Notebook: an 84-residue minibinder against peptidyl-tRNA hydrolase

The target was peptidyl-tRNA hydrolase, an enzyme that frees tRNA from peptides left attached to it. The site posed a mixed chemical problem. Its helices present a cluster of aromatic and aliphatic side chains that a binder can cover with grease, but lysine, arginine, histidine and acidic residues sit among and around them, and a nearby strand and loop add exposed backbone. Each binder position therefore had to suit its own small neighbourhood. Structures and outcomes alike were computed, and no experiment stands behind any of them.

Target sequence: MKQVIVVRSDLEMSKGKIAAQVAHASVIAAFEAYYNHREWFNEWWNSGQKKIVVKVRGEEELVKIYMEAISNGLPASIVRDAGLTELPPGTITAVAIGPAPDDRVDKLTGGLKLL
Starting binder sequence: GYTFEQLVEQEEELMEQMAREVKAGKKKVSARVLKLIKKLKEIAKDLVARYLKNLNSEEEEDELIYAIAMEQAADEMLEMIASQ

Predicted starting complex, target first:
């Protein structure tokens, strides 16, 4: 069981801002699993809550990954900036996939570089 | 007012309670989980309001950004529950 959080490398975000977007995406995807995939949530939680942070170059790839996760029935979240930063309001900043079986998550994210 | 440490502790307590309920075989979001989400929002909102008025360091700016994210997360979770 693992969760993979995908951030954008094309945005000018401080380390603290990146960390906040990762945390936001992670919590919502975990709640989705608690809500709709309780067995996956339980196994992930009891095996150490493995999280991996990876990167993509732009919004289009983030949205594609999110839509593929949803269409494959995986827990997923998509995060938009609140407009309290230098980014335009509603900027998509992160997507989280899982908690889910490793092989299911790897099909979507296994080729992405670590942040 | 609340501290940033209390925000982090509240997030952790929420996640631990969710895990306890799944382990216990509960099938619905409990009133206790709902209360913990509402408390998470309360703490996050207090920090946001206070830090927006008076930022003293880069650390506090990072904590503000995190609190904004957690307030948004709490709202999203509440919306998911309400959409039942």
């Amino acid at each position: 069981m693992k969760q993979v959080i995908v951030v954008r490398s094309d945005l000018e975000m401080s380390k603290g801002k990146i960390a906040a977007q990762v945390a936001h995406a992670s919590v919502i995807a975990a709640f989705e699993a608690y809500y709709n995939h309780r067995e996956w949530f339980n196994e992930w939680w009891n095996s150490g809550q493995k999280k991996i942070v990876v990167k993509v170059r732009g919004e289009e790839e983030l949205v594609k990954i999110y839509m593929e996760a949803i269409s494959n029935g995986l827990p997923a979240s998509i995060v938009r900036d609140a407009g309290l930063t230098e980014l335009p309001p509603g900027t998509i900043t992160a997507v989280a996939i899982g908690p889910a079986p490793d092989d299911r998550v790897d099909k979507l994210t296994g080729g992405l570089k670590l942040l | 007012g609340y501290t940033f440490e209390q925000l982090v502790e509240q997030e952790e307590e929420l996640m631990e309670q969710m895990a306890r309920e799944v382990k216990a075989g509960k099938k619905k979001v409990s009133a206790r989980v709902l209360k913990l989400i509402k408390k998470l929002k309360e703490i996050a909102k207090d920090l946001v309001a206070r830090y927006l008025k008076n930022l003293n360091s880069e650390e506090e700016e990072d904590e503000l950004i995190y609190a904004i994210a957690m307030e948004q997360a709490a709202d999203e979770m509440l919306e998911m529950i309400a959409s039942q």

The binder is a bundle of three helices. In the starting model, helix 1 lay over target residues F31, Y34, F41 and W45, helix 2 made lighter contact with F31 and Y34, and helix 3 ran past K17, A20, H24, I28 and F31. Each round tested a change on the incumbent, the best design so far.

Round 1. The change was Q72F, in helix 3 of the binder. Q72 rested against the target's H24 and A82, and its side chain hydrogen-bonded to the backbone of R80. Q72F was likely a setback, and a large one by prediction; the starting design remained the incumbent. F72 kept only A82, and binder V33 also lost its contact with Y34. A phenyl ring cannot hydrogen-bond as the amide did, which probably accounts for much of the loss.

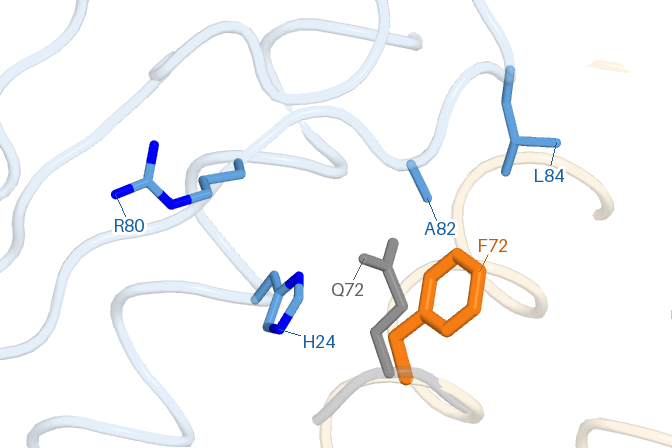
Close-up of Q72F with target residues H24, R80, A82 and L84; the old side chain is gray, the new one orange and the target's residues blue. Dashes in these pictures mark polar contacts in a single prediction; some don't hold up in repeat predictions, and the text doesn't count them.

Round 2. Next came A69Y, also in helix 3, where the small A69 sat against A20 and H24 of the target. A69Y in the binder was expected to lower affinity for the target by a wide margin, so the incumbent stood. This happened despite a longer list of modelled contacts: Y69 touched Q21, V79 and L84 as well, and hydrogen-bonded to Q21 and D81. Binder Q72, however, lost its contact with H24. The likely reason is size, a bulky ring forced in where alanine had fitted closely.

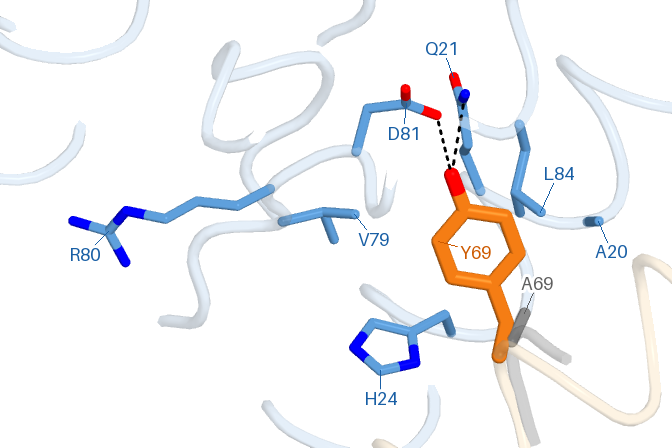
Close-up of A69Y with target residues A20, Q21, H24, V79, R80, D81 and L84.

Round 3. M18F altered the middle of helix 1, where M18 lay against the target's F31, Y34 and F41. For binding to the target, M18F was predicted to be detrimental, and the incumbent was kept. F18 met the same three aromatics, and binder M15 even gained A30 and W44, while I37 lost F31. These contacts do not explain the result. One possibility is that flexible methionine fits among the rings better than a rigid one.

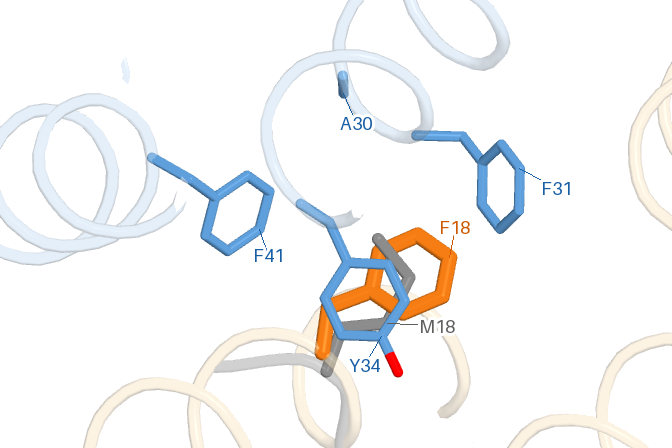
Close-up of M18F with target residues A30, F31, Y34 and F41.

Round 4. E76F replaced a helix 3 glutamate that hydrogen-bonded to the target's H24 and rested on I28. E76F was likely a setback, again predicted to be large, and it was not carried forward. F76 still covered I28 but had no hydrogen bond to H24, and the neighbouring A73 lost I28. New contacts from I65 to A20 and from M80 to Y35 did not compensate. The probable cause is the loss of a charged, hydrogen-bonding group beside the histidine.

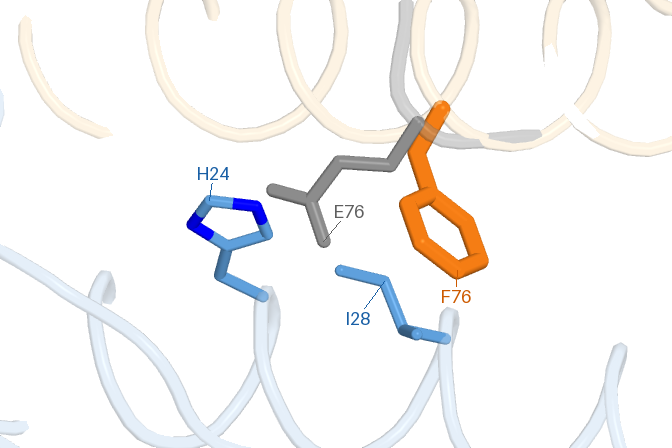
Close-up of E76F with target residues H24 and I28.

Round 5. V33K put a lysine in helix 2, where V33 had touched the target's Y34. V33K in the binder was expected to lower affinity for the target greatly, and the incumbent stayed. K33 held on to Y34 and added a hydrogen bond to it, yet binder V29 lost Y34, Y66 lost A20 and A69 lost H24. The new hydrogen bond probably did not repay the cost of placing a charge where a small greasy side chain had been.

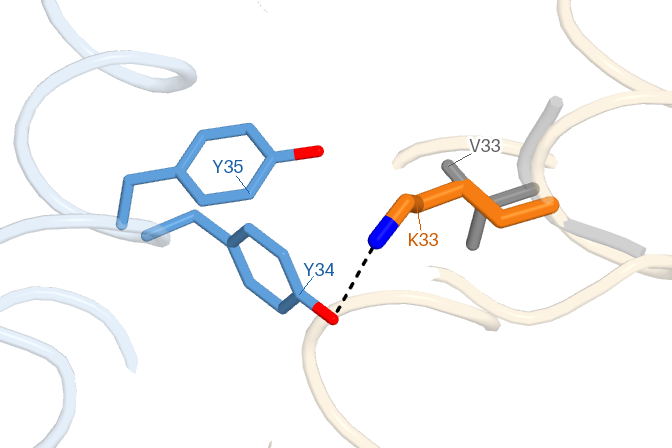
Close-up of V33K with target residues Y34 and Y35.

Round 6. M80K changed a residue near the end of helix 3, where M80 lay against F31 and E32 of the target. For binding to the target, M80K was predicted to be beneficial, and the design carrying it became the incumbent. K80 kept both contacts, reached Y35 and formed a salt bridge with E32. The likely gain is charge pairing, a positive group meeting the target's acid while the lysine's carbon chain still covers F31.

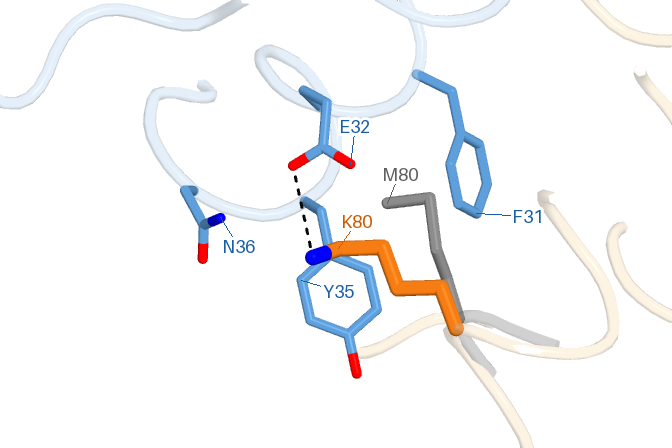
Close-up of M80K with target residues F31, E32, Y35 and N36.

Round 7. I37F enlarged a helix 2 residue that only grazed the target's F31. I37F was likely a setback, with a large predicted loss, and the incumbent held. F37 did sit more firmly on F31, and binder E61 gained a salt bridge with K17. Against that, E11 lost V27, E21 lost its hydrogen bond to Y34, and K26 lost a backbone hydrogen bond to R38. The larger ring probably disturbed its surroundings.

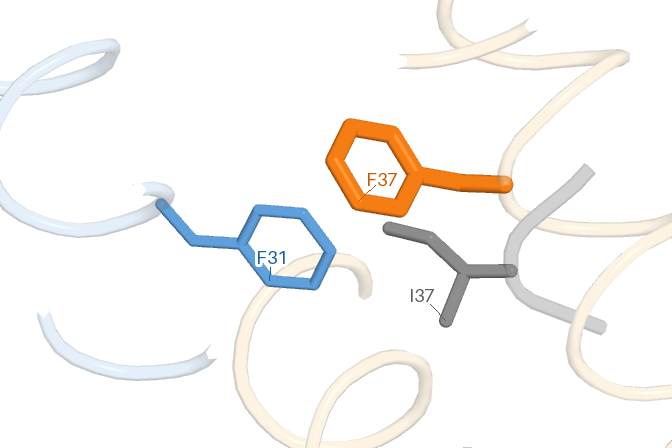
Close-up of I37F with target residue F31.

Round 8. E76Q returned to the glutamate that hydrogen-bonded to H24 and covered I28, removing its charge but keeping its length. E76Q in the binder was expected to lower affinity for the target, and the incumbent was retained. Q76 kept both contacts, so the contact list does not explain the drop. Loss of the negative charge is a reasonable suspect.

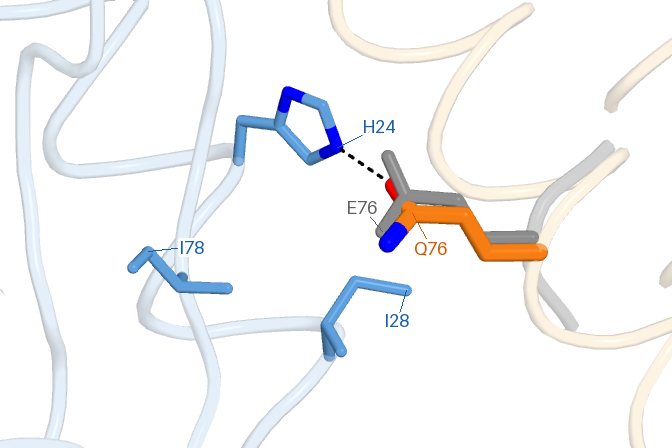
Close-up of E76Q with target residues H24, I28 and I78.

Round 9. I37T made the same helix 2 position smaller and more polar; I37 still had just its light touch on F31. For binding to the target, I37T was predicted to be strongly detrimental, and the incumbent remained. T37 had no steady contact with the target, and binder M70 lost H24. The likely reason is the loss of greasy surface, though so large a drop seems more than one faint contact would explain.

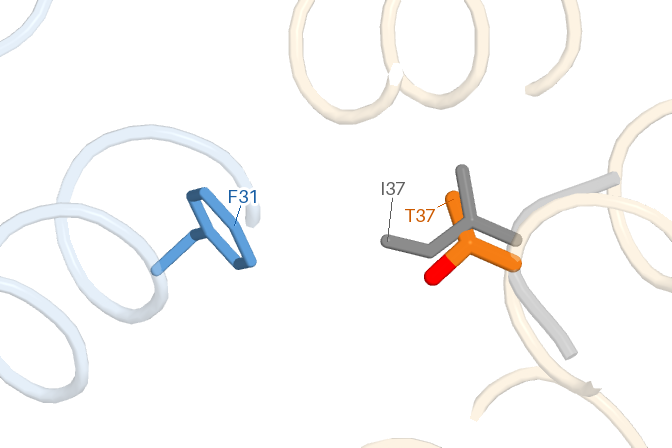
Close-up of I37T with target residue F31.

Round 10. E76D shortened the helix 3 acid, which was still bonded to H24 and resting on I28. E76D was likely a setback, and it was set aside. D76 preserved both contacts and the charge, and A73 gained a backbone hydrogen bond to H24, so the contacts again give no clear cause. The shorter side chain may simply suit the spot less well.

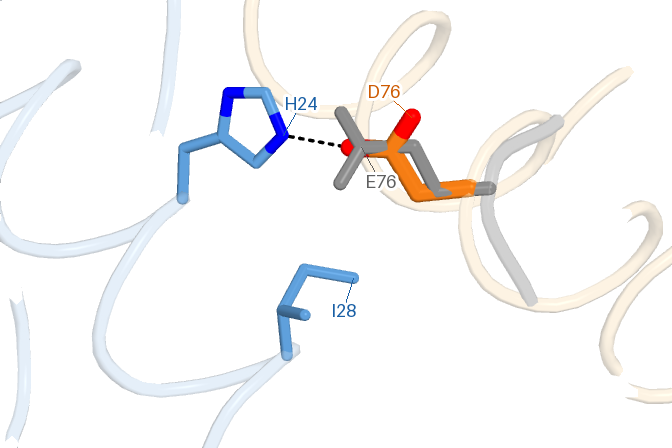
Close-up of E76D with target residues H24 and I28.

Round 11. E76R reversed the charge at that position, where E76 had its hydrogen bond to H24 and its contact with I28. E76R in the binder was expected to lower affinity for the target by a large margin, and the incumbent stood. R76 still covered I28 and its side chain hydrogen-bonded to the backbone of I78, but the bond to H24 was gone. Binder M70 lost H24, and Q72 lost both A82 and its bond to the R80 backbone. Swapping the acid for a long, positive side chain probably upset this polar patch.

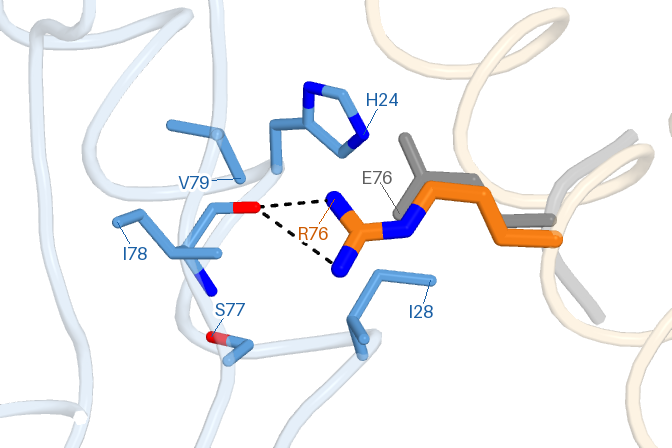
Close-up of E76R with target residues H24, I28, S77, I78 and V79.

Round 12. E21P placed a proline within helix 1, where E21 hydrogen-bonded to the target's Y34. For binding to the target, E21P was predicted to be detrimental, by a large margin, and the incumbent was kept. P21 had no steady contact, E11 lost V27, and V22 lost Y34 and R38. Proline fits poorly inside a helix, so distortion of helix 1 is the likely cause.

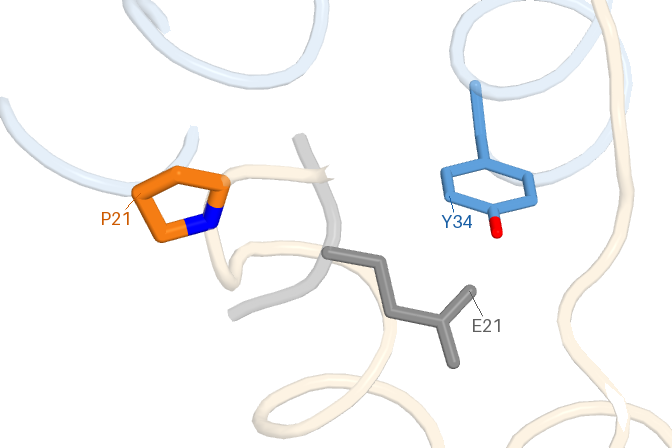
Close-up of E21P with target residue Y34.

Round 13. E61R reversed a charge in helix 3 at a residue with no steady target contact. E61R was likely an improvement, and it joined M80K in a new incumbent. R61 lay against the target's E86 and formed a salt bridge with it, while the side chain of binder Q72 gained a hydrogen bond to the backbone of A82. Opposite charges meeting at the rim probably account for the gain.

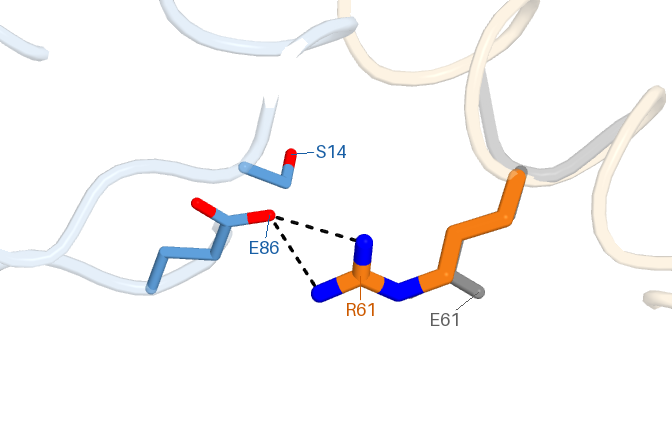
Close-up of E61R with target residues S14 and E86.

Round 14. V29L lengthened a loop residue that touched the target's Y34 and Y35. V29L in the binder was expected to leave affinity for the target intact, and with no gain the incumbent stayed. L29 kept both tyrosines and added F31. The extra greasy contact apparently brought little, perhaps because valine already covered the spot well enough.

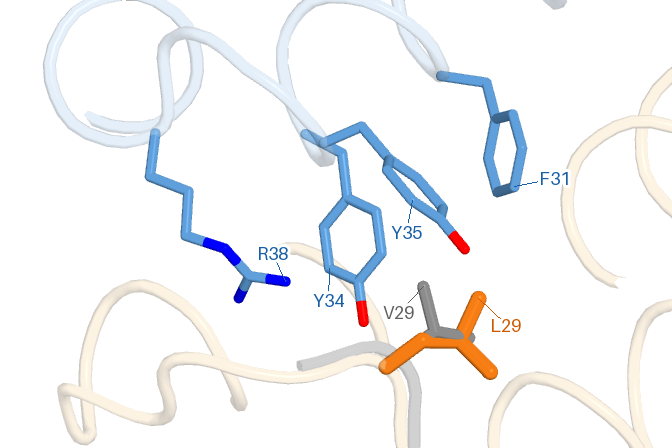
Close-up of V29L with target residues F31, Y34, Y35 and R38.

Round 15. I65D put an acid in helix 3, where I65 had rested on the target's K17 and T85. For binding to the target, I65D was predicted to be beneficial, and it was carried forward with M80K and E61R. D65 stayed on K17, made a salt bridge with it and hydrogen-bonded to T85. There were costs: D65 sat near the like-charged E86, Y66 lost A20, M70 lost H24, and Q72 lost its bond to the A82 backbone. Pairing with the lysine probably outweighed them.

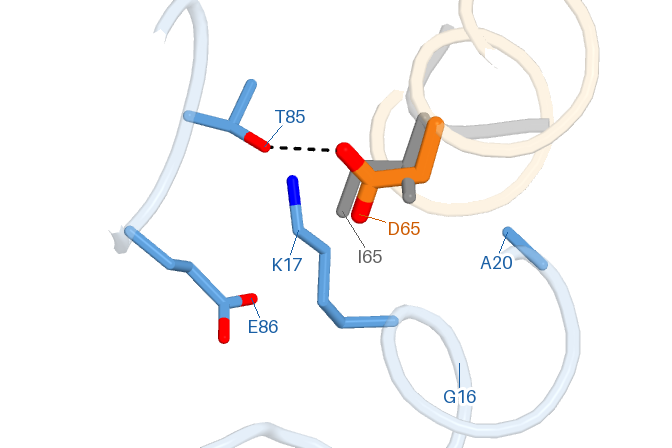
Close-up of I65D with target residues G16, K17, A20, T85 and E86.

Round 16. E21Q neutralized the helix 1 glutamate that hydrogen-bonded to Y34. E21Q was likely a wash, and the incumbent was left unchanged. Q21 made only faint contact with Y34 and R38, and V29 lost Y34. The hydrogen bond from E21 therefore seems to contribute little, which supports blaming proline's effect on the helix for the result of E21P.

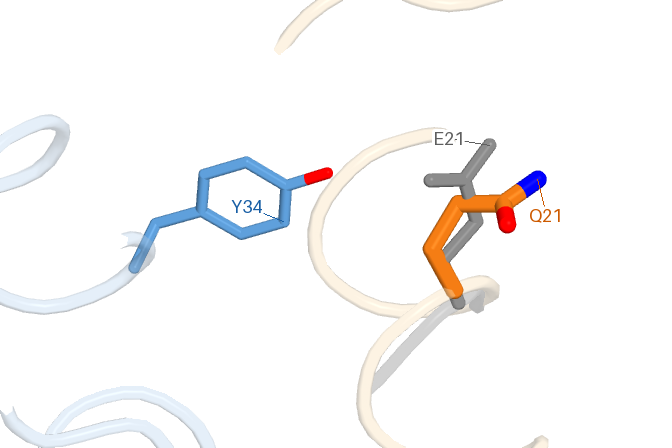
Close-up of E21Q with target residue Y34.

The overall best was thus the starting design with M80K, E61R and I65D, predicted to be far better than the start.

Final binder sequence: GYTFEQLVEQEEELMEQMAREVKAGKKKVSARVLKLIKKLKEIAKDLVARYLKNLNSEEERDELDYAIAMEQAADEMLEKIASQ

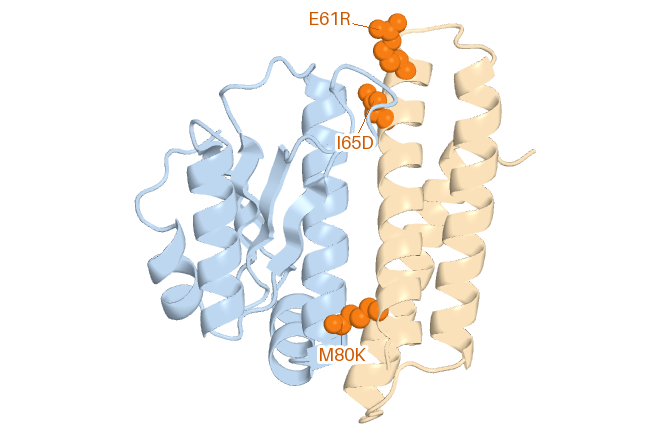
The whole final complex, with the target pale blue, the binder pale orange and the side chains that differ from the start shown as orange spheres.

What this target wants from a binder, as far as the predictions go, is grease at the centre and matched charge at the edges. In helix 1, M18 and V22 cover F31, Y34 and F41, and methionine was favored over phenylalanine at 18. Position 21 tolerates glutamate or glutamine but not proline. In helix 2, the predictions favor keeping V33 and I37: a lysine at 33, and either a larger ring or a small polar group at 37, were all expected to cost much. At loop position 29, valine and leucine serve equally well.

Helix 3 is the most exacting. Position 69 favors a small residue beside A20 and H24, and 72 favors glutamine over phenylalanine near H24 and the R80 backbone. Position 76 favors glutamate itself, since losing its charge, its length or its acidity altogether was predicted to hurt. The gains came from charge: lysine at 80 for E32, aspartate at 65 for K17, and arginine at 61 for E86. The last is less secure, because the R61 contact is absent from the final model's interface. What to avoid is bulk in close-fitting spots, charge without a partner, and trust in contact counts alone, since several changes added contacts and were still predicted to bind worse.